# Fitting a helical minibinder to a DUF4352 protein

The starting design was an 80-residue helical minibinder that rested its first two helices against a DUF4352 domain-containing protein from Propionibacteriales.

Target sequence: MARASQAERLAAVQGDLDADLRWSDGLRLEVRDVENAVLEAKGPGAVNGPVTSFTLRLTNGSEVPVDATQVVATLTYGRSDRRLATPVYDDEAADFGTRIAPGRSADARYSFSVPRSGRSAVALTVDLDARHGLATFEGDAG

Starting binder: SAEERKEELFRRMRNLVKNLRLAEALGDEEAIDALLEQLKEVIRQAHEVAPEEIETVMEIFASLPEKNYRVLEAAVEALQ

Computed backbone of the complex, before any changes:
């Protein structure tokens, strides 16, 4: 009974965009900043249009180092029919890093193409690793 | 460095594949098309930096539906 469910994955966590999401092992995740901009990049192949960027802070409240190199963030939006916001990679994109020591925090920045009409109902889902259930932030990104 | 760039490009490929799976689950055809174009571009960039890593690229694609895999496989073959 206890062997597989306890060892495999901690329960998913969810809340509003200003929530402090906490897994049972002491890891915490929060949105520190939400920024909306319009990219007007130069040159061929450049991404143009409205972009929403999230600065996340992962705090390691556990007793072991955390490797956050495989984090996947996805964003969906819309009020009646959910759409996927495709990721935007720019020079300010940042991952949490390879090693977060106990008691320490790291920031990451993820950006997505979100039309202005979709900002009022976003869902940001963070898949940290195989040990942690999904973290989902929902709300109005402004 | 070339090694840091390679690692970043492969992280982007893996992330784009997971986004593609979600777009397919949602039936979001516009997102699927955009993600496939992003994947093609990242594949081209990764091939420029690490042309010997073809097996890693193919492993990233293994979970894609056959139609998407064929499009991406054709893009990889065109780089040879």
């Amino acid at each position: 009974m206890a062997r597989a469910s306890q060892a495999e994955r901690l329960a998913a966590v969810q809340g509003d965009l200003d929530a402090d999401l906490r897994w049972s092992d002491g890891l915490r995740l929060e949105v520190r900043d939400v920024e909306n901009a319009v990219l007007e990049a130069k040159g061929p192949g450049a991404v143009n249009g409205p972009v929403t960027s999230f600065t996340l802070r992962l705090t390691n409240g556990s007793e072991v180092p955390v490797d956050a190199t495989q984090v996947v963030a996805t964003l969906t939006y819309g009020r009646s029919d959910r759409r996927l916001a495709t990721p935007v990679y720019d020079d300010e994109a940042a991952d949490f890093g390879t090693r977060i020591a106990p008691g320490r925090s790291a920031d990451a920045r993820y950006s997505f193409s979100v039309p202005r009409s979709g900002r009022s109902a976003v869902a940001l889902t963070v898949d940290l690793d195989a040990r942690h259930g999904l973290a989902t932030f929902e709300g109005d990104a402004g | 460095s070339a090694e840091e760039r390679k690692e970043e490009l492969f992280r982007r490929m893996r992330n784009l594949v997971k986004n593609l799976r979600l777009a397919e689950a949602l039936g979001d055809e516009e997102a699927i098309d955009a993600l496939l174009e992003q994947l093609k571009e990242v594949i081209r960039q990764a091939h420029e930096v690490a042309p010997e890593e073809i097996e890693t690229v193919m492993e990233i694609f293994a979970s894609l539906p056959e139609k998407n895999y064929r499009v991406l496989e054709a893009a990889v073959e065109a780089l040879q």

Binder helix 1 lay across the target's V72 and T74, on a strand, and L84, P87 and Y89, on a loop, while binder R11 formed a salt bridge with target D95. Helix 2 met the same target loop, and D28, between the helices, paired with target R83.

Every structure and outcome here was computed from a predicted binding interface, not measured. Each design swapped binder residues in the incumbent, the best design up to that point.

## 1. N19K+L22E

Introducing N19K+L22E sharply decreased the binder's predicted affinity. In helix 1, N19 had rested against target P87, and L22 against target T74 and L84. The variant could not be placed reliably, so its contacts were unknown. Putting charges against this largely nonpolar patch was plausibly costly.

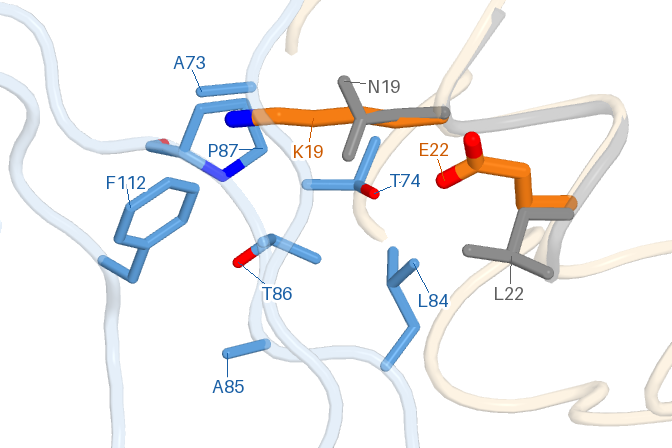
N19K+L22E laid onto the incumbent's pose near target T74, L84 and P87, with old side chains gray, new ones orange and target residues blue. The close-ups each come from a single predicted structure, whose polar contacts are dashed; the text counts only contacts that most of the models share.

## 2. R12I+N19Y

Binding-wise, the R12I+N19Y variant was predicted to be badly impaired. I12 kept the arginine's contact with target Y89 and added P44. Y19 retained target P87, reached T74 and F112, and hydrogen-bonded to the A73 backbone. But binder A23 and L26 lost target L84, and D28 no longer nestled against target R83. The local gains may have come at the cost of the fit farther along.

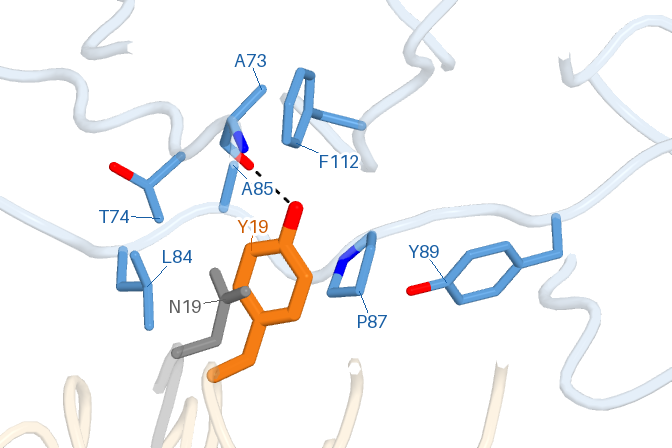
N19Y among target A73, T74, P87 and F112.

## 3. N15E+N19K

N15E+N19K seemed to diminish modelled affinity greatly, and no dependable pose emerged. Binder N15 had hydrogen-bonded to target Y89, one helical turn from N19. Both neutral amides became longer, charged side chains, which may have fitted poorly around target Y89 and P87.

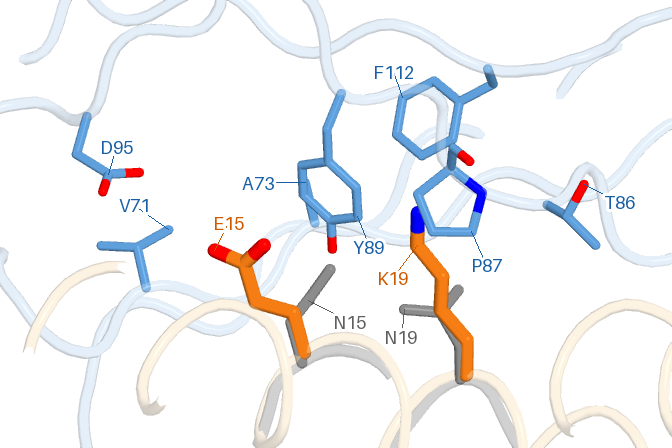
N15E+N19K laid onto the incumbent's pose near target A73, P87 and Y89.

## 4. I60M+E73Q

Introducing I60M+E73Q increased predicted affinity, and this design became the incumbent. The swaps sat in binder helices 3 and 4, and neither position made steady contact with the target before or after. The contacts therefore did not explain the gain, nor could either swap be singled out.

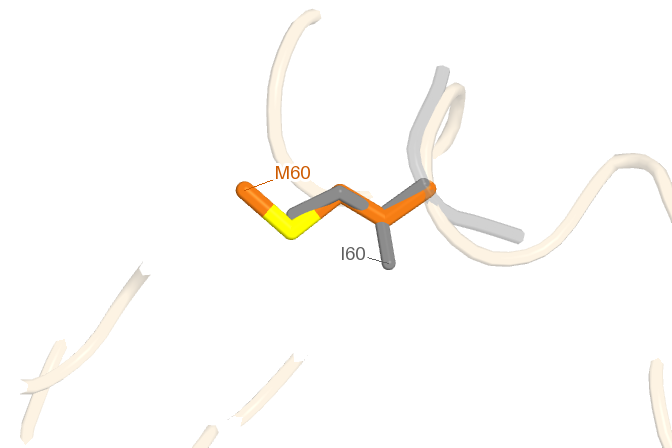
I60M, with no target residue close enough to be drawn.

## 5. R14H+N19D

Binding-wise, the R14H+N19D variant was expected to be far weaker, and its placement was uncertain. Binder R14 had only grazed target Q70. At position 19, aspartate kept asparagine's shape but added a charge and gave up its hydrogen-bond donor, hinting that size alone was not enough beside target P87.

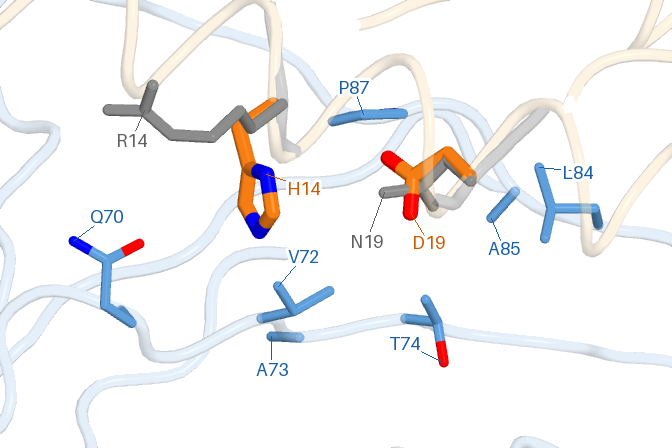
R14H+N19D laid onto the incumbent's pose near target Q70, A73 and P87.

## 6. R12L+L26F

R12L+L26F seemed to cut computed affinity severely, leaving no trustworthy pose. At opposite ends of the helix 1 contact face, R12 had leaned on target Y89 and L26 on target L84. Leucine lacks arginine's reach and charge, while phenylalanine needs more room than leucine. Either could have unsettled the helix.

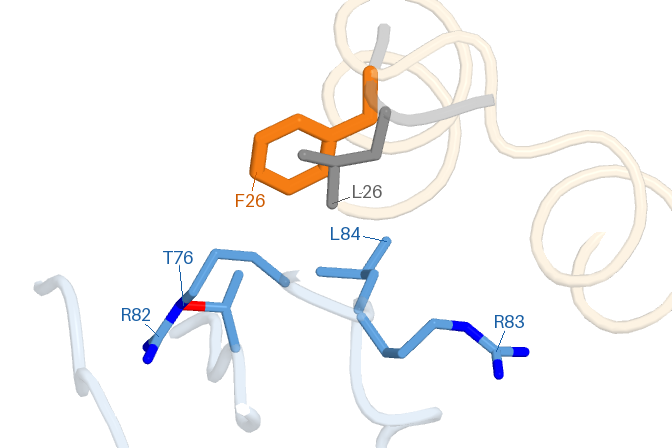
L26F near target R82, R83 and L84.

## 7. D28P+Q38Y

Introducing D28P+Q38Y greatly decreased predicted affinity. P28 still touched target R83, but the aspartate's salt bridge to it and hydrogen bond to the L84 backbone were gone. In helix 2, Y38 traded glutamine's hydrogen bond to the target P87 backbone for contact with V47 and T86. Binder L16 also lost target P87, L26 lost target L84, and E30 lost a salt bridge to target R83. Packing apparently could not replace the polar anchors.

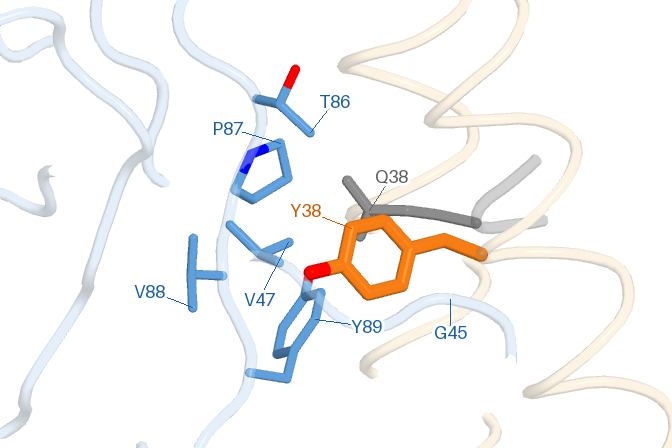
Q38Y beside target V47, T86 and P87.

## 8. R11K+E41L

Binding-wise, the R11K+E41L variant was essentially unchanged in the prediction, and the incumbent stayed. K11 preserved the salt bridge to target D95, suggesting that either positive side chain could serve. In helix 2, E41 had brushed target P44, and L41 only skimmed P44 and G45.

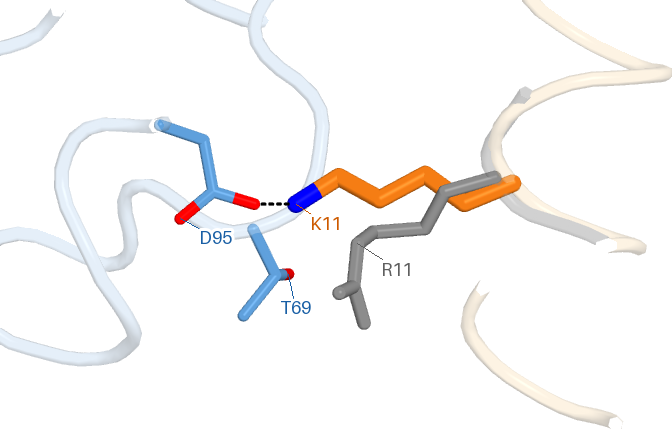
R11K near target T69 and D95.

## 9. D28Q

D28Q seemed to enhance predicted affinity and was carried forward. Glutamine gave up the salt bridge to target R83 but still lay against that residue, kept the hydrogen bond to the L84 backbone, and added packing with L84.

Elsewhere, binder R11 gained contact with target G97, and R14 hydrogen-bonded to the target T69 backbone. Binder E30 lost its salt bridge to target R83, and A31 lost its hold on target L84. This lone swap suggested that charge pairing with R83 was dispensable, and that a longer, neutral amide suited the target loop better.

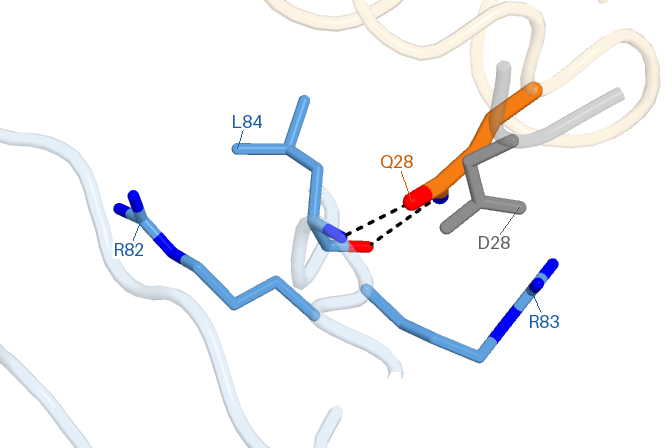
D28Q beside target R82, R83 and L84.

## 10. Q28N+L35R

Introducing Q28N+L35R caused a large drop in expected affinity, with no reliable pose. Asparagine shortened the amide that had reached the target L84 backbone. In helix 2, arginine put a long, charged chain where L35 had sat against target T86 and P87, probably a poor match for that small, uncharged surface.

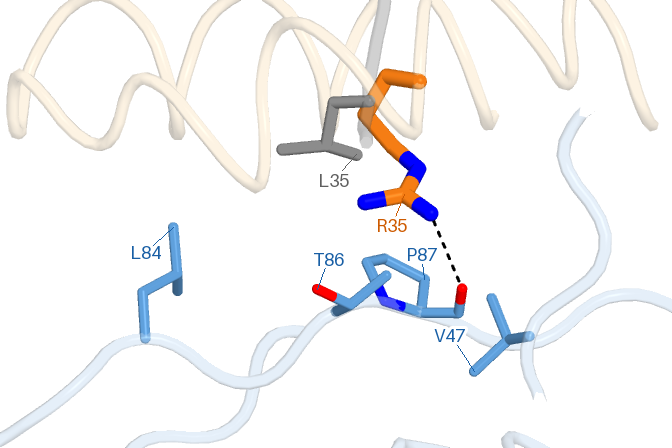
L35R near target V47, T86 and P87.

## 11. A31F+L35V

Binding-wise, the A31F+L35V variant was modelled as heavily impaired, and its position on the target was unresolved. Binder A31 had only just reached target T86, so a phenyl ring may have crowded the gap. Valine kept position 35 hydrophobic but might have fallen short of target T86 and P87.

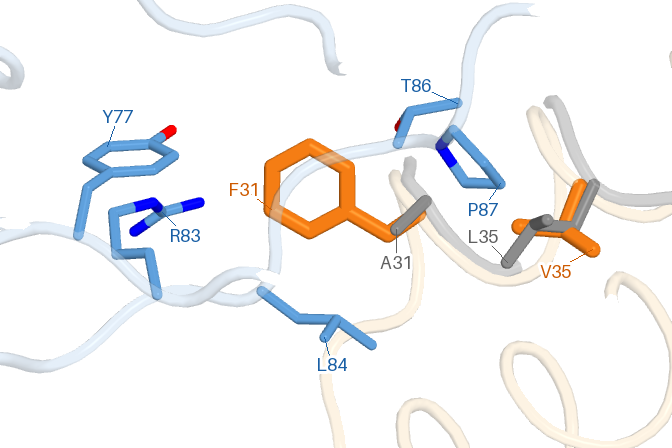
A31F+L35V near target L84, T86 and P87.

## 12. R12Y+Q28R

R12Y+Q28R seemed to diminish predicted affinity steeply and yielded no convincing pose. Tyrosine replaced the flexible arginine beside target Y89 with a rigid ring. Arginine at binder position 28, where glutamine had engaged target R83 and L84, risked repulsion from R82 and R83.

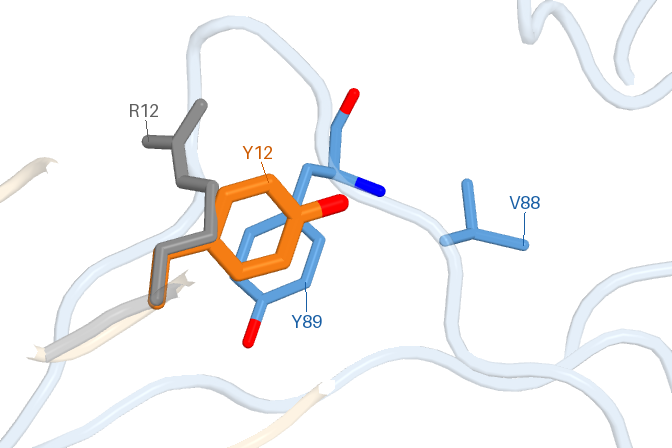
R12Y laid onto the incumbent's pose near target V88 and Y89.

## 13. K18E+A34V

Introducing K18E+A34V increased computed affinity, making this the new incumbent. In helix 1, E18 lay against target V72 just as lysine had, despite the reversed charge. In helix 2, V34 settled against target T86, which alanine had scarcely reached.

Binder Q28 gained a hydrogen bond to the target R82 backbone while losing its packing with L84, and binder R14 lost its bond to target T69. Filling the gap by T86 was a plausible benefit, but neither swap was tested alone.

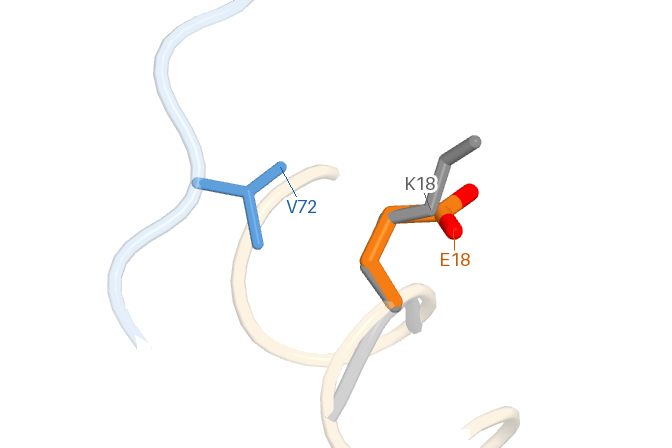
K18E beside target V72.

## 14. R12F+N19L

Binding-wise, the R12F+N19L variant was predicted to be much worse, with no credible pose. Binder R12 had contacted target Y89. In this incumbent, N19 fitted against target T74 and P87 and hydrogen-bonded to the A73 backbone, a bond that leucine's side chain cannot make. Y19 had made it in design 2 and still fared poorly, so both compact shape and polarity may have mattered.

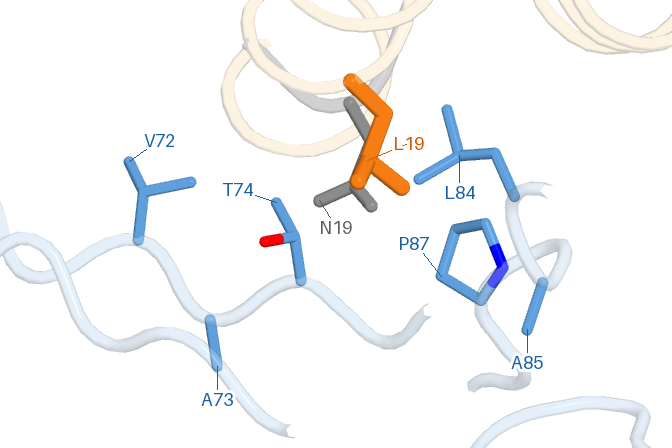
N19L near target A73, T74 and P87.

## 15. E41V

E41V seemed to leave predicted affinity intact and was not kept. Valine turned a glancing contact with target P44 into closer packing, to no clear benefit. Together with design 8, this suggested that binder position 41 was peripheral.

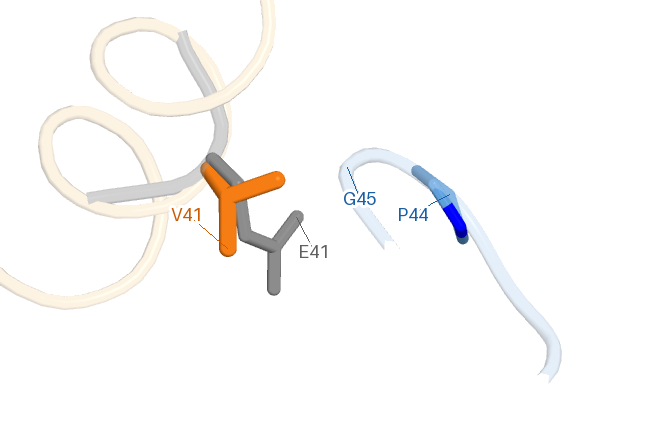
E41V beside target P44 and G45.

## 16. L16F+L35R

Introducing L16F+L35R decreased modelled affinity by a wide margin, and the variant could not be positioned with confidence. The two leucines had flanked target P87, with L16 also meeting Y89 and L35 meeting T86. Extra bulk on one side and charge on the other could have disrupted that fit.

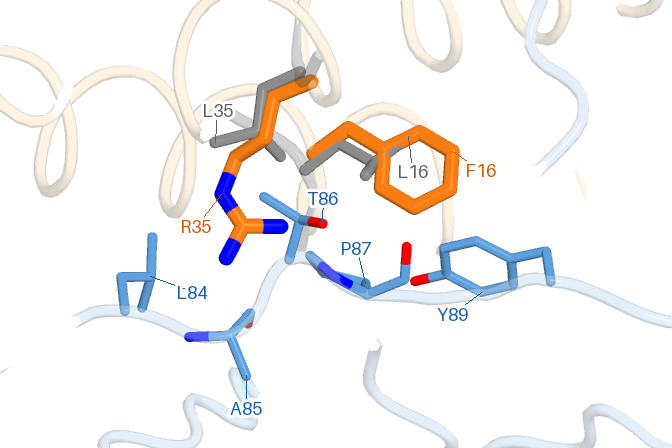
L16F+L35R laid onto the incumbent's pose near target T86, P87 and Y89.

## What this target wants

Design 13 was the best overall, carrying K18E+D28Q+A34V+I60M+E73Q. It had a confidently modelled interface and was predicted to bind far better than the start.

Final binder: SAEERKEELFRRMRNLVENLRLAEALGQEEAIDVLLEQLKEVIRQAHEVAPEEIETVMEMFASLPEKNYRVLQAAVEALQ

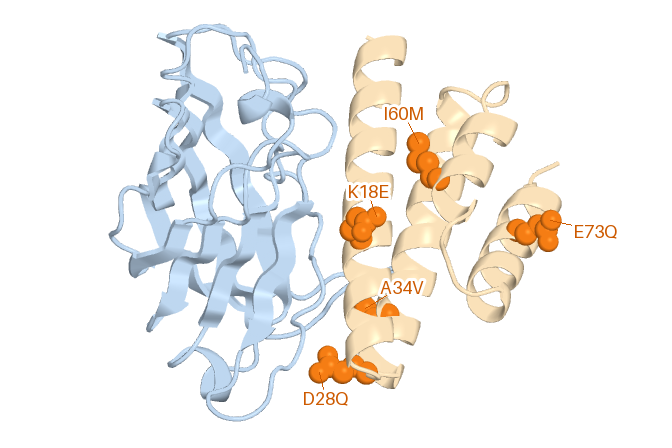
The final complex, with the target pale blue, the binder pale orange and side chains that differ from the start as orange spheres.

The predictions favored modestly sized hydrophobic side chains along the target loop: binder L22 against target T74 and L84, V34 against T86, L35 against T86 and P87, and L16 against P87 and Y89.

They also favored neutral amides that hydrogen-bonded to the target backbone: binder N15 and N19 to target A73, Q28 to R82 and L84, and Q38 to P87. Binder N15 and R12 also engaged target Y89. A positive side chain at binder position 11 paired with target D95, whereas position 41 was tolerant.

The changes to avoid, by these predictions, were replacing binder R12, N19 or L35, adding charge at 15 or 22, and putting aromatic rings at 16, 26, 31 or 38. Proline, asparagine and arginine at 28 also appeared only in much weaker designs. All of these came in paired swaps, so the blame on any single position remained an inference.